Q: The target is a WXG100 family type VII secretion target from Micromonosporaceae, or possibly one domain of it.

Target sequence: MATMNLQIDAAQLRAALSEFQQYSAQVEAIRKTVDGSIRGIGNSWYGPARNSYNNVVDQWLADYQSTVNAPLQNLIVWFGQMIETMETAEAQNS

Starting minibinder: GWKKVLKIFLRLVRSAKKLGKSDKRIYRKIYKKLKKLALKYAEDEEELEEIEELFEEIEEEIEEMN

Co-folded model of the target and the binder:
């Protein structure tokens, strides 16, 4: 049984959600920079060297998306769902 | 629970560290907020003890980012 009494402040939780969304957008912006600017470094190469560089970039992008970006987005979705559940419970108790 | 949330965050921090191109200031900001919420909303003393160990691990990994 939970032993802590928690006071839920929906406004504070909504502000935290907004901050998490802002920070998650910055994590996604890193992915876009790699896909654009970092990939572009290889454009001055030809043949196998260019293909090898693009494969490394593609693998990085896939790994970043699956192990960093998407899990962070999923945590934020979970957090928003938790807030909605708490807000529904508060409304029912009013 | 919050232990699962922090374990997921630890894993993504480790991945970001390994992959490079990271900005640790972003992860510090996310972590600071997650820690505050986890301490406020943890269900009981057992969960608090478990997440204290995770806090230490997460802090070390973020500070080791480039």
């Amino acid at each position: 049984m939970a032993t802590m009494n928690l006071q839920i402040d929906a406004a504070q939780l909504r502000a935290a959600l907004s901050e998490f969304q802002q920070y998650s957008a910055q994590v996604e912006a890193i992915r876009k920079t790699v896909d654009g600017s970092i990939r572009g470094i290889g454009n001055s190469w030809y043949g196998p060297a260019r293909n090898s560089y693009n494969n490394v970039v593609d693998q990085w992008l896939a790994d970043y998306q699956s192990t960093v970006n998407a899990p962070l987005q999923n945590l934020i979705v979970w957090f928003g769902q938790m807030i909605e559940t708490m807000e529904t419970a508060e409304a029912q108790n009013s | 629970g919050w232990k699962k949330v922090l374990k997921i965050f630890l894993r993504l921090v480790r991945s970001a560290k390994k992959l490079g191109k990271s900005d640790k200031r972003i992860y510090r900001k996310i972590y600071k907020k997650l820690k505050k919420l986890a301490l406020k909303y943890a269900e009981d003393e057992e969960e608090l003890e478990e997440i204290e160990e995770l806090f230490e691990e997460i802090e070390e990994e973020i500070e080791e980012m480039n």

Every structure and binding effect discussed here is computed rather than measured.

In the starting design, our template, Tyr27 on the second helix packs against target Val27. Is predicted binding worse or better with Tyr27 to Phe?

A: Much worse, and the mutant has no reliable docking position. Phe keeps the ring and lacks only the hydroxyl, so that group may matter, though the Val27 contact does not show why.

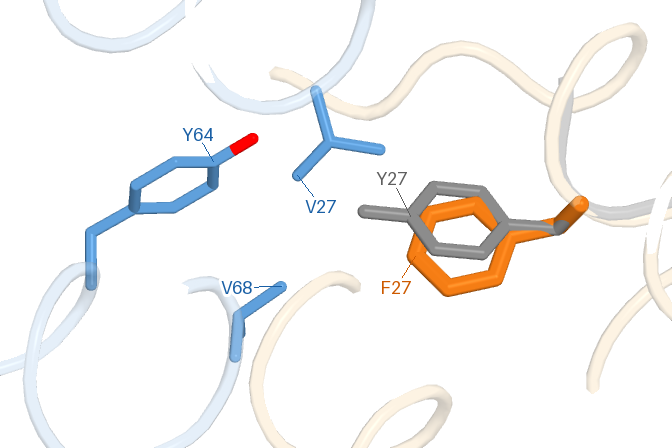
Binder Tyr27 to Phe, overlaid on the template's pose near target Val27, Tyr64 and Val68, with the old side chain gray, the new one orange and target residues blue. In every panel, a dashed line is a polar contact in that particular model; the discussion ignores those that don't recur across predictions.

Q: Binder Lys21, in the second helix, rests on target Trp60. Tell me whether Lys21 to Met leaves predicted binding better or worse than the template's.

A: Far worse, with no clear placement on the target. Met offers a long, flexible chain without the charge, so the amino group may contribute, perhaps by favoring the aromatic ring.

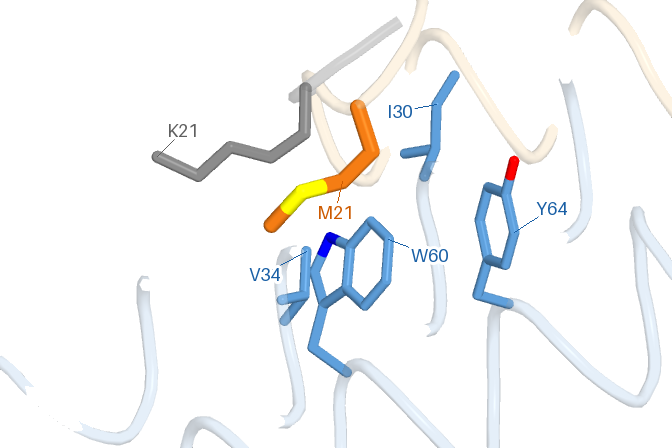
Binder Lys21 to Met, overlaid near target Ile30, Val34, Trp60 and Tyr64.

Q: Leu37, later in that binder helix, packs against target Phe20 and Phe79. What is the net effect of Leu37 to Lys?

A: A large net loss in predicted binding, and the complex becomes uncertain. Putting a charge into this oily patch probably costs too much lost contact with water.

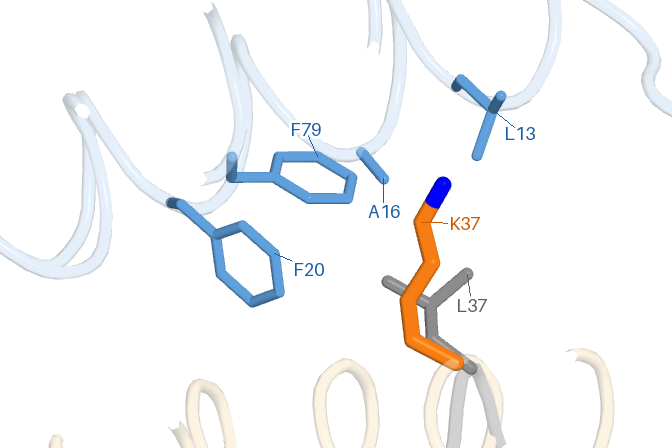
Binder Leu37 to Lys, overlaid near target Leu13, Ala16, Phe20 and Phe79.

Q: Does changing binder Tyr27 to Ser, at the contact with target Val27, reduce the modelled hold?

A: Yes, sharply, and no dependable binding mode emerges. Ser has a hydroxyl but neither the ring nor the reach. Taken with Phe, this suggests that neither part of tyrosine suffices alone.

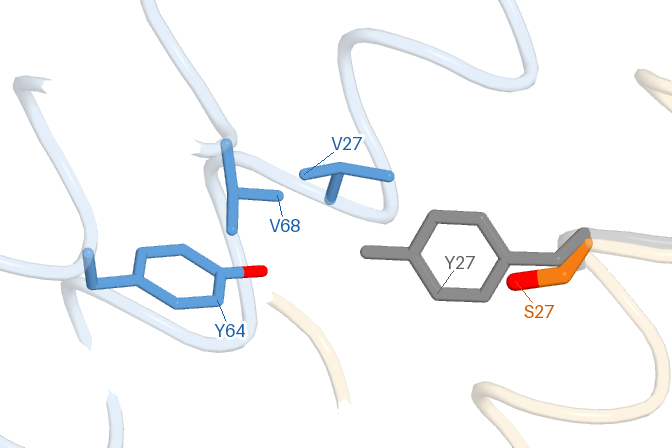
Binder Tyr27 to Ser, overlaid near target Val27, Tyr64 and Val68.

Q: Asp23, in the binder's second helix, only grazes target Ile30. Does Asp23 to His tend to improve or spoil predicted binding?

A: It tends to spoil it, leaving the binder's position in doubt. So faint a contact explains little, but the lost negative charge or the bulkier ring could be responsible.

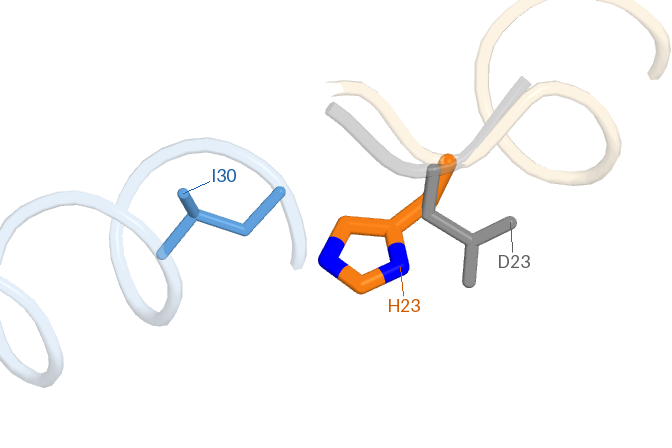
Binder Asp23 to His, overlaid near target Ile30.

Q: Is the binder predicted to be worse than the template after Tyr27 to Glu, where the ring meets target Val27?

A: Yes, it binds far worse in the prediction and finds no convincing fit. A carboxylate is a poor partner for valine. All three replacements point to a need for the whole tyrosine.

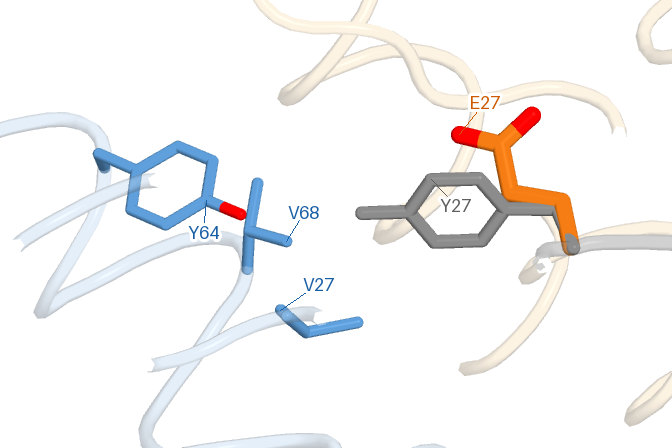
Binder Tyr27 to Glu, overlaid near target Val27, Tyr64 and Val68.

Q: Is computed binding worse or better with binder Lys21 to Asn, at the contact with target Trp60?

A: Worse, though less so than with Met, and the docking is unreliable. Both replacements remove the positive charge, which may be what this position needs.

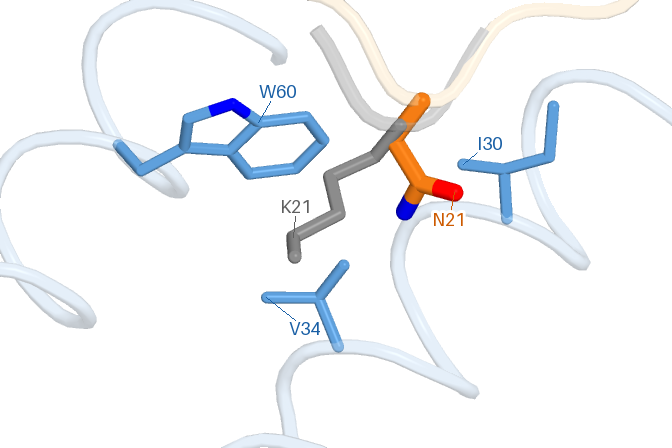
Binder Lys21 to Asn, near target Ile30, Val34 and Trp60.

Q: Phe9, on the binder's first helix, packs against target Leu75. Tell me whether Phe9 to Tyr leaves predicted binding better or worse.

A: Much worse, with no trustworthy arrangement of the two chains. The added hydroxyl may crowd a snug hydrophobic site or be buried without a partner.

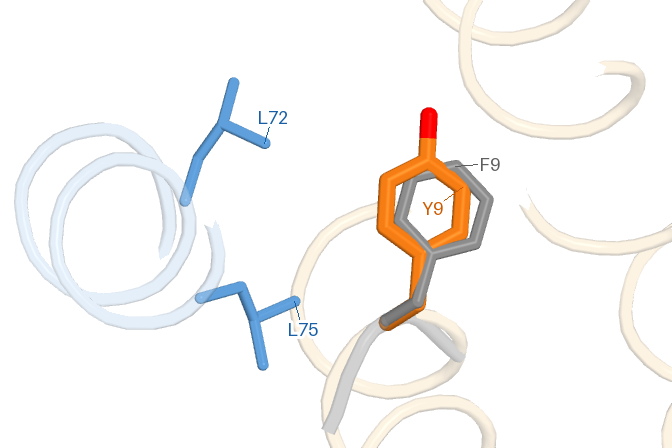
Binder Phe9 to Tyr, overlaid near target Leu72 and Leu75.

Q: What is the net effect of Phe9 to Val at that same contact with target Leu75?

A: A large net loss in predicted binding, again without a settled position. Val is nonpolar but probably too short to fill the space, and it favors helices less. The site seems sensitive to size and shape.

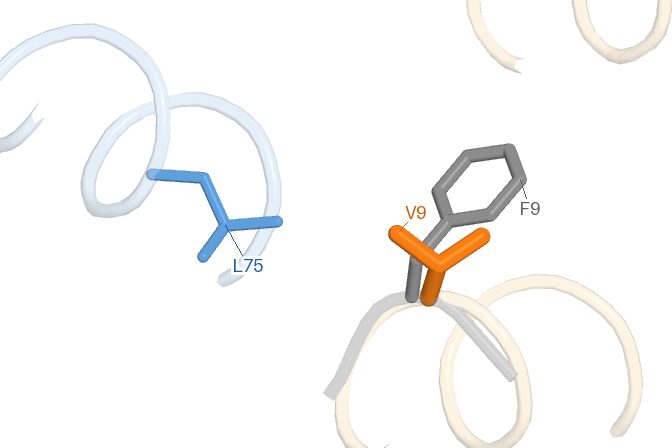
Binder Phe9 to Val, overlaid near target Leu75.

Q: Glu43, in the loop after the binder's second helix, just brushes target Ala2. Does Glu43 to Ser reduce the modelled hold?

A: No, it is about the same, and the template stays. Ser makes no lasting target contact, but there was probably little to lose.

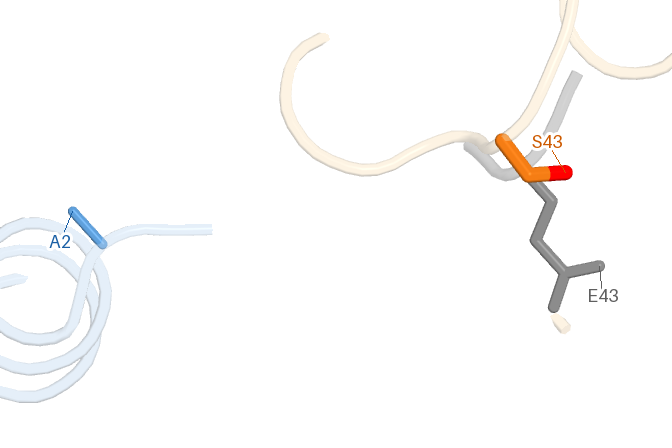
Binder Glu43 to Ser, near target Ala2.

Q: Binder Ala16, in the first helix, sits against target Val68. Does Ala16 to Gln tend to improve or spoil predicted binding?

A: It tends to spoil it. The binder docks differently, with its Gln16 against target Gln12. A larger, polar side chain probably cannot fit where the methyl group did.

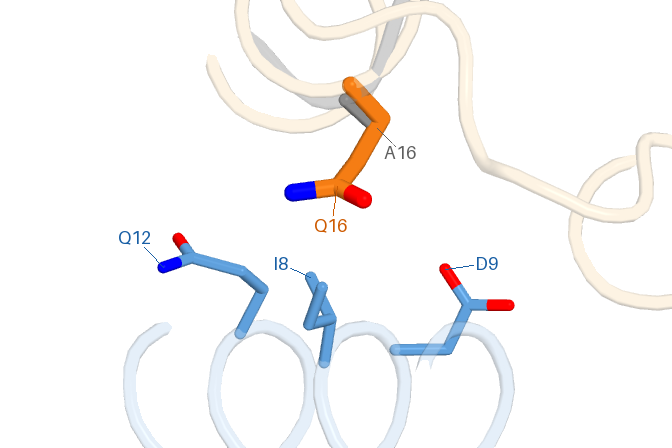
Binder Ala16 to Gln, with the old binder overlaid on the new pose, near target Ile8, Asp9 and Gln12.

Q: Glu45, on the binder's third helix, has no persistent contact with the target. Is the binder predicted to be worse after Glu45 to Phe?

A: Yes, far worse, and its placement becomes uncertain. The contacts do not explain this. Swapping a charge for a greasy ring might disturb the binder's own fold or encourage competing orientations.

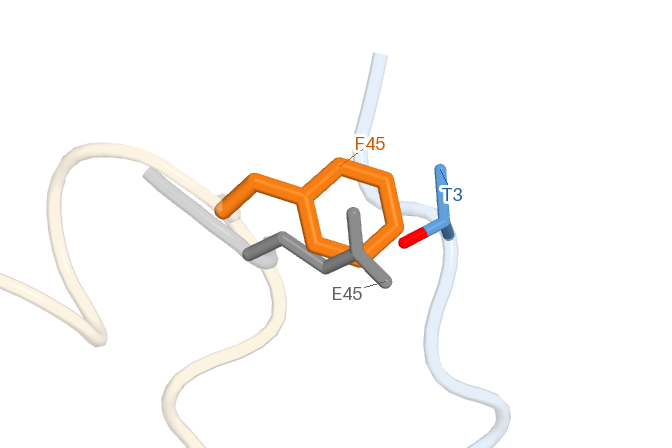
Binder Glu45 to Phe, overlaid near target Thr3.

Q: Binder Asp23 makes only that faint contact with target Ile30. Is predicted binding worse or better with Asp23 to Glu?

A: Better, and this mutant becomes the template. Glu23 packs against target Tyr64 and hydrogen-bonds to it. Unlike His, it keeps the carboxylate, and the extra methylene probably brings that group within reach.

The first helix also changes its contacts. Binder Lys4 gains target Trp78, and binder Val5 gains target Phe79 and Met82. Binder Ala16 leaves target Val68, while binder Leu19 loses both its packing and its backbone hydrogen bond with target Trp60. The gain may therefore reflect more than one new bond.

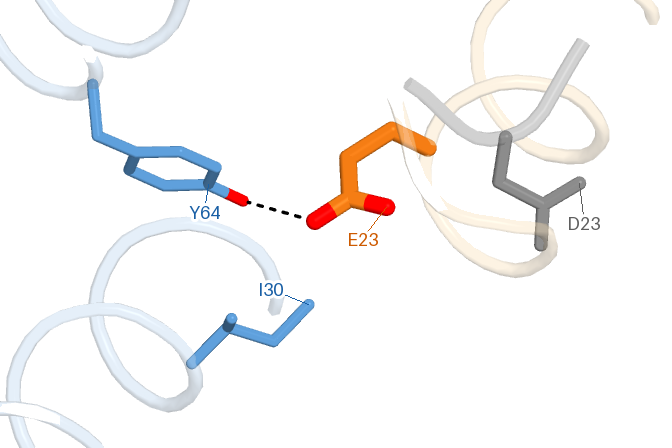
Binder Asp23 to Glu, with the old binder overlaid on the new pose, near target Ile30 and Tyr64.

Q: Ala42, in the loop after the binder's second helix, makes no steady target contact. Tell me whether Ala42 to Pro leaves predicted binding better or worse than the template's.

A: Better, so the template now carries both Glu23 and Pro42. The proline makes no steady contact either. Elsewhere, binder Ile8, Ile26 and Glu43 pick up target Asn74, Val27 and Met86 respectively, while binder Val5 loses target Met82. Proline restricts the backbone, so it may help by stiffening the loop and positioning the helices.

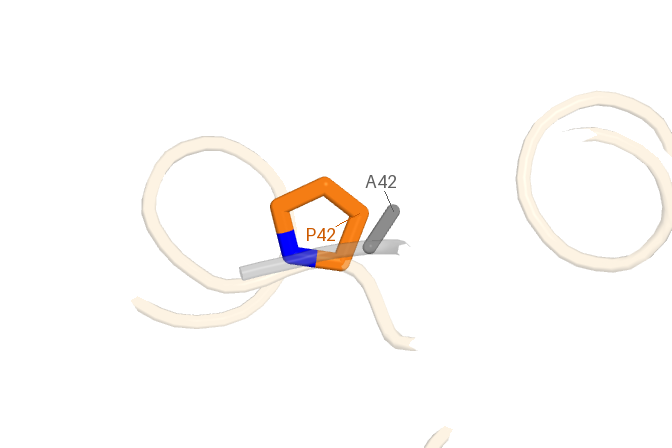
Binder Ala42 to Pro, with no target residue close enough to be drawn.

Q: Ser22, in the binder's second helix, lightly touches target Ile30. What is the net effect of Ser22 to Phe?

A: A large net loss in predicted binding, with no well-defined complex. The ring may be too bulky here. Serine near the start of a helix can also cap it, which Phe cannot do.

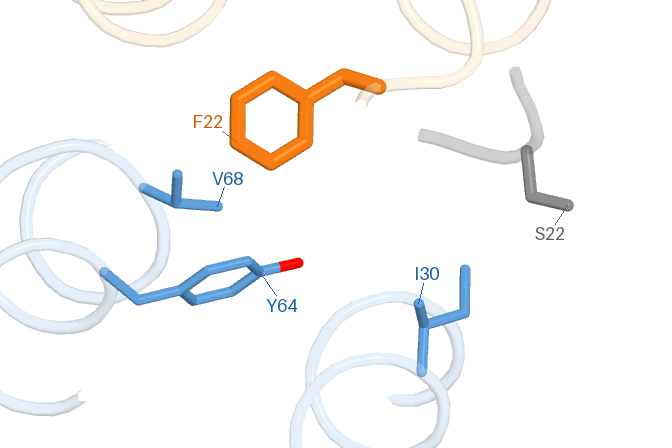
Binder Ser22 to Phe, overlaid near target Ile30, Tyr64 and Val68.

Q: Ile26, on the binder's second helix, packs against target Tyr23 and Val27. Does Ile26 to Met reduce the modelled hold?

A: Yes, it is reduced. Met keeps both partners and reaches target Leu72, and binder Trp2 gains target Leu13. However, binder Val5, Ile8 and Glu23 lose target Trp78, Asn74 and Ile30 respectively. The longer side chain may nudge the binder out of its fit, so extra reach need not help.

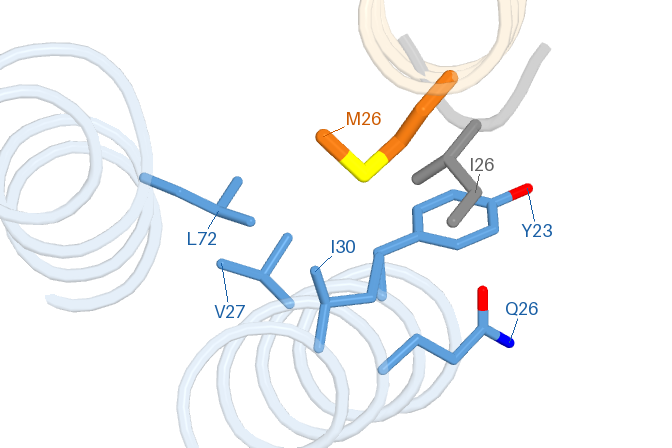
Binder Ile26 to Met, near target Tyr23, Gln26, Val27, Ile30 and Leu72.

Q: Binder Ile30, one turn further along, packs against target Phe20 and Tyr23. Does Ile30 to Phe tend to improve or spoil predicted binding?

A: It spoils it badly. The binder adopts another pose, with its Phe30 on target Val34, Val56 and Trp60. The original site probably lacks room for the ring.

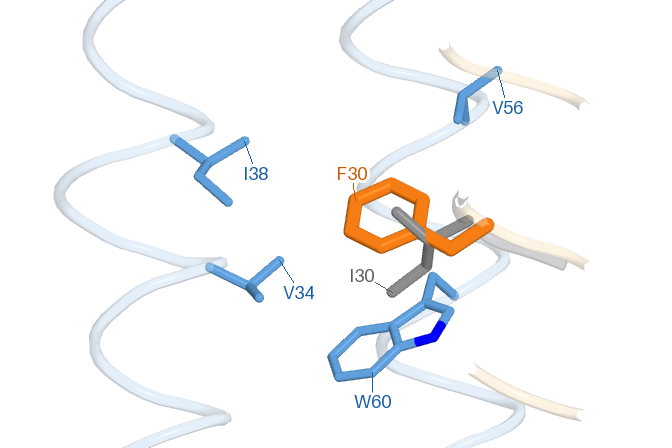
Binder Ile30 to Phe, with the old binder overlaid on the new pose, near target Val34, Ile38, Val56 and Trp60.

Q: Which design comes out best overall?

A: The one combining Asp23 to Glu with Ala42 to Pro. It is predicted to bind far better than the starting design, and its interface is modelled with confidence.

Final sequence: GWKKVLKIFLRLVRSAKKLGKSEKRIYRKIYKKLKKLALKYPEDEEELEEIEELFEEIEEEIEEMN

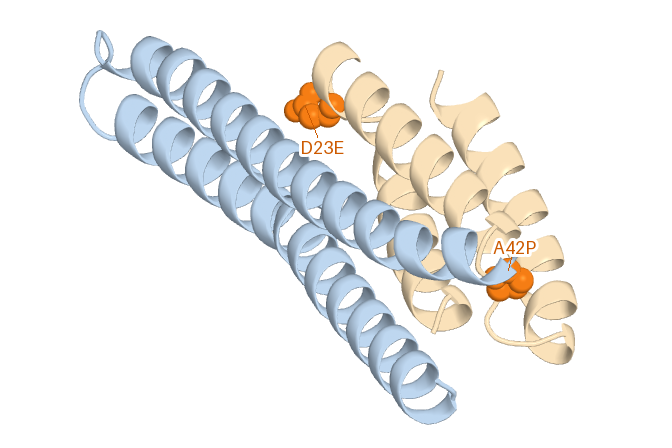
The final complex, with the target pale blue, the binder pale orange and side chains that differ from the start as orange spheres.

Q: What does this target want from a binder?

A: The predictions favor two helices laying closely fitted nonpolar side chains across its helical face. On the binder's first helix, Trp2, Val5, Ile8, Phe9 and Leu12 cover the target stretch from Val68 to Met86, including Leu75, Trp78 and Phe79. On the second, Ile26, Ile30, Leu34 and Leu37 together cover target Leu13, Phe20, Tyr23, Val27 and Phe79.

Polar contacts border this patch. Binder Glu23 hydrogen-bonds to target Tyr64, binder Lys18 and Lys33 form salt bridges with target Asp63 and Glu19 respectively, and binder Lys40 and Tyr41 hydrogen-bond to target Gln12, with Tyr41 also reaching target Asp9.

In the binder, the predictions favor a long acidic side chain at 23, proline at 42, phenylalanine at 9 and isoleucine at 26 and 30. They also favor keeping Lys21, Tyr27 and Glu45, although none has a clear target contact in the final model. They weigh against a positive charge at 37, added bulk at 16, 22 or 30, and any assumption that a similar side chain makes a safe substitution.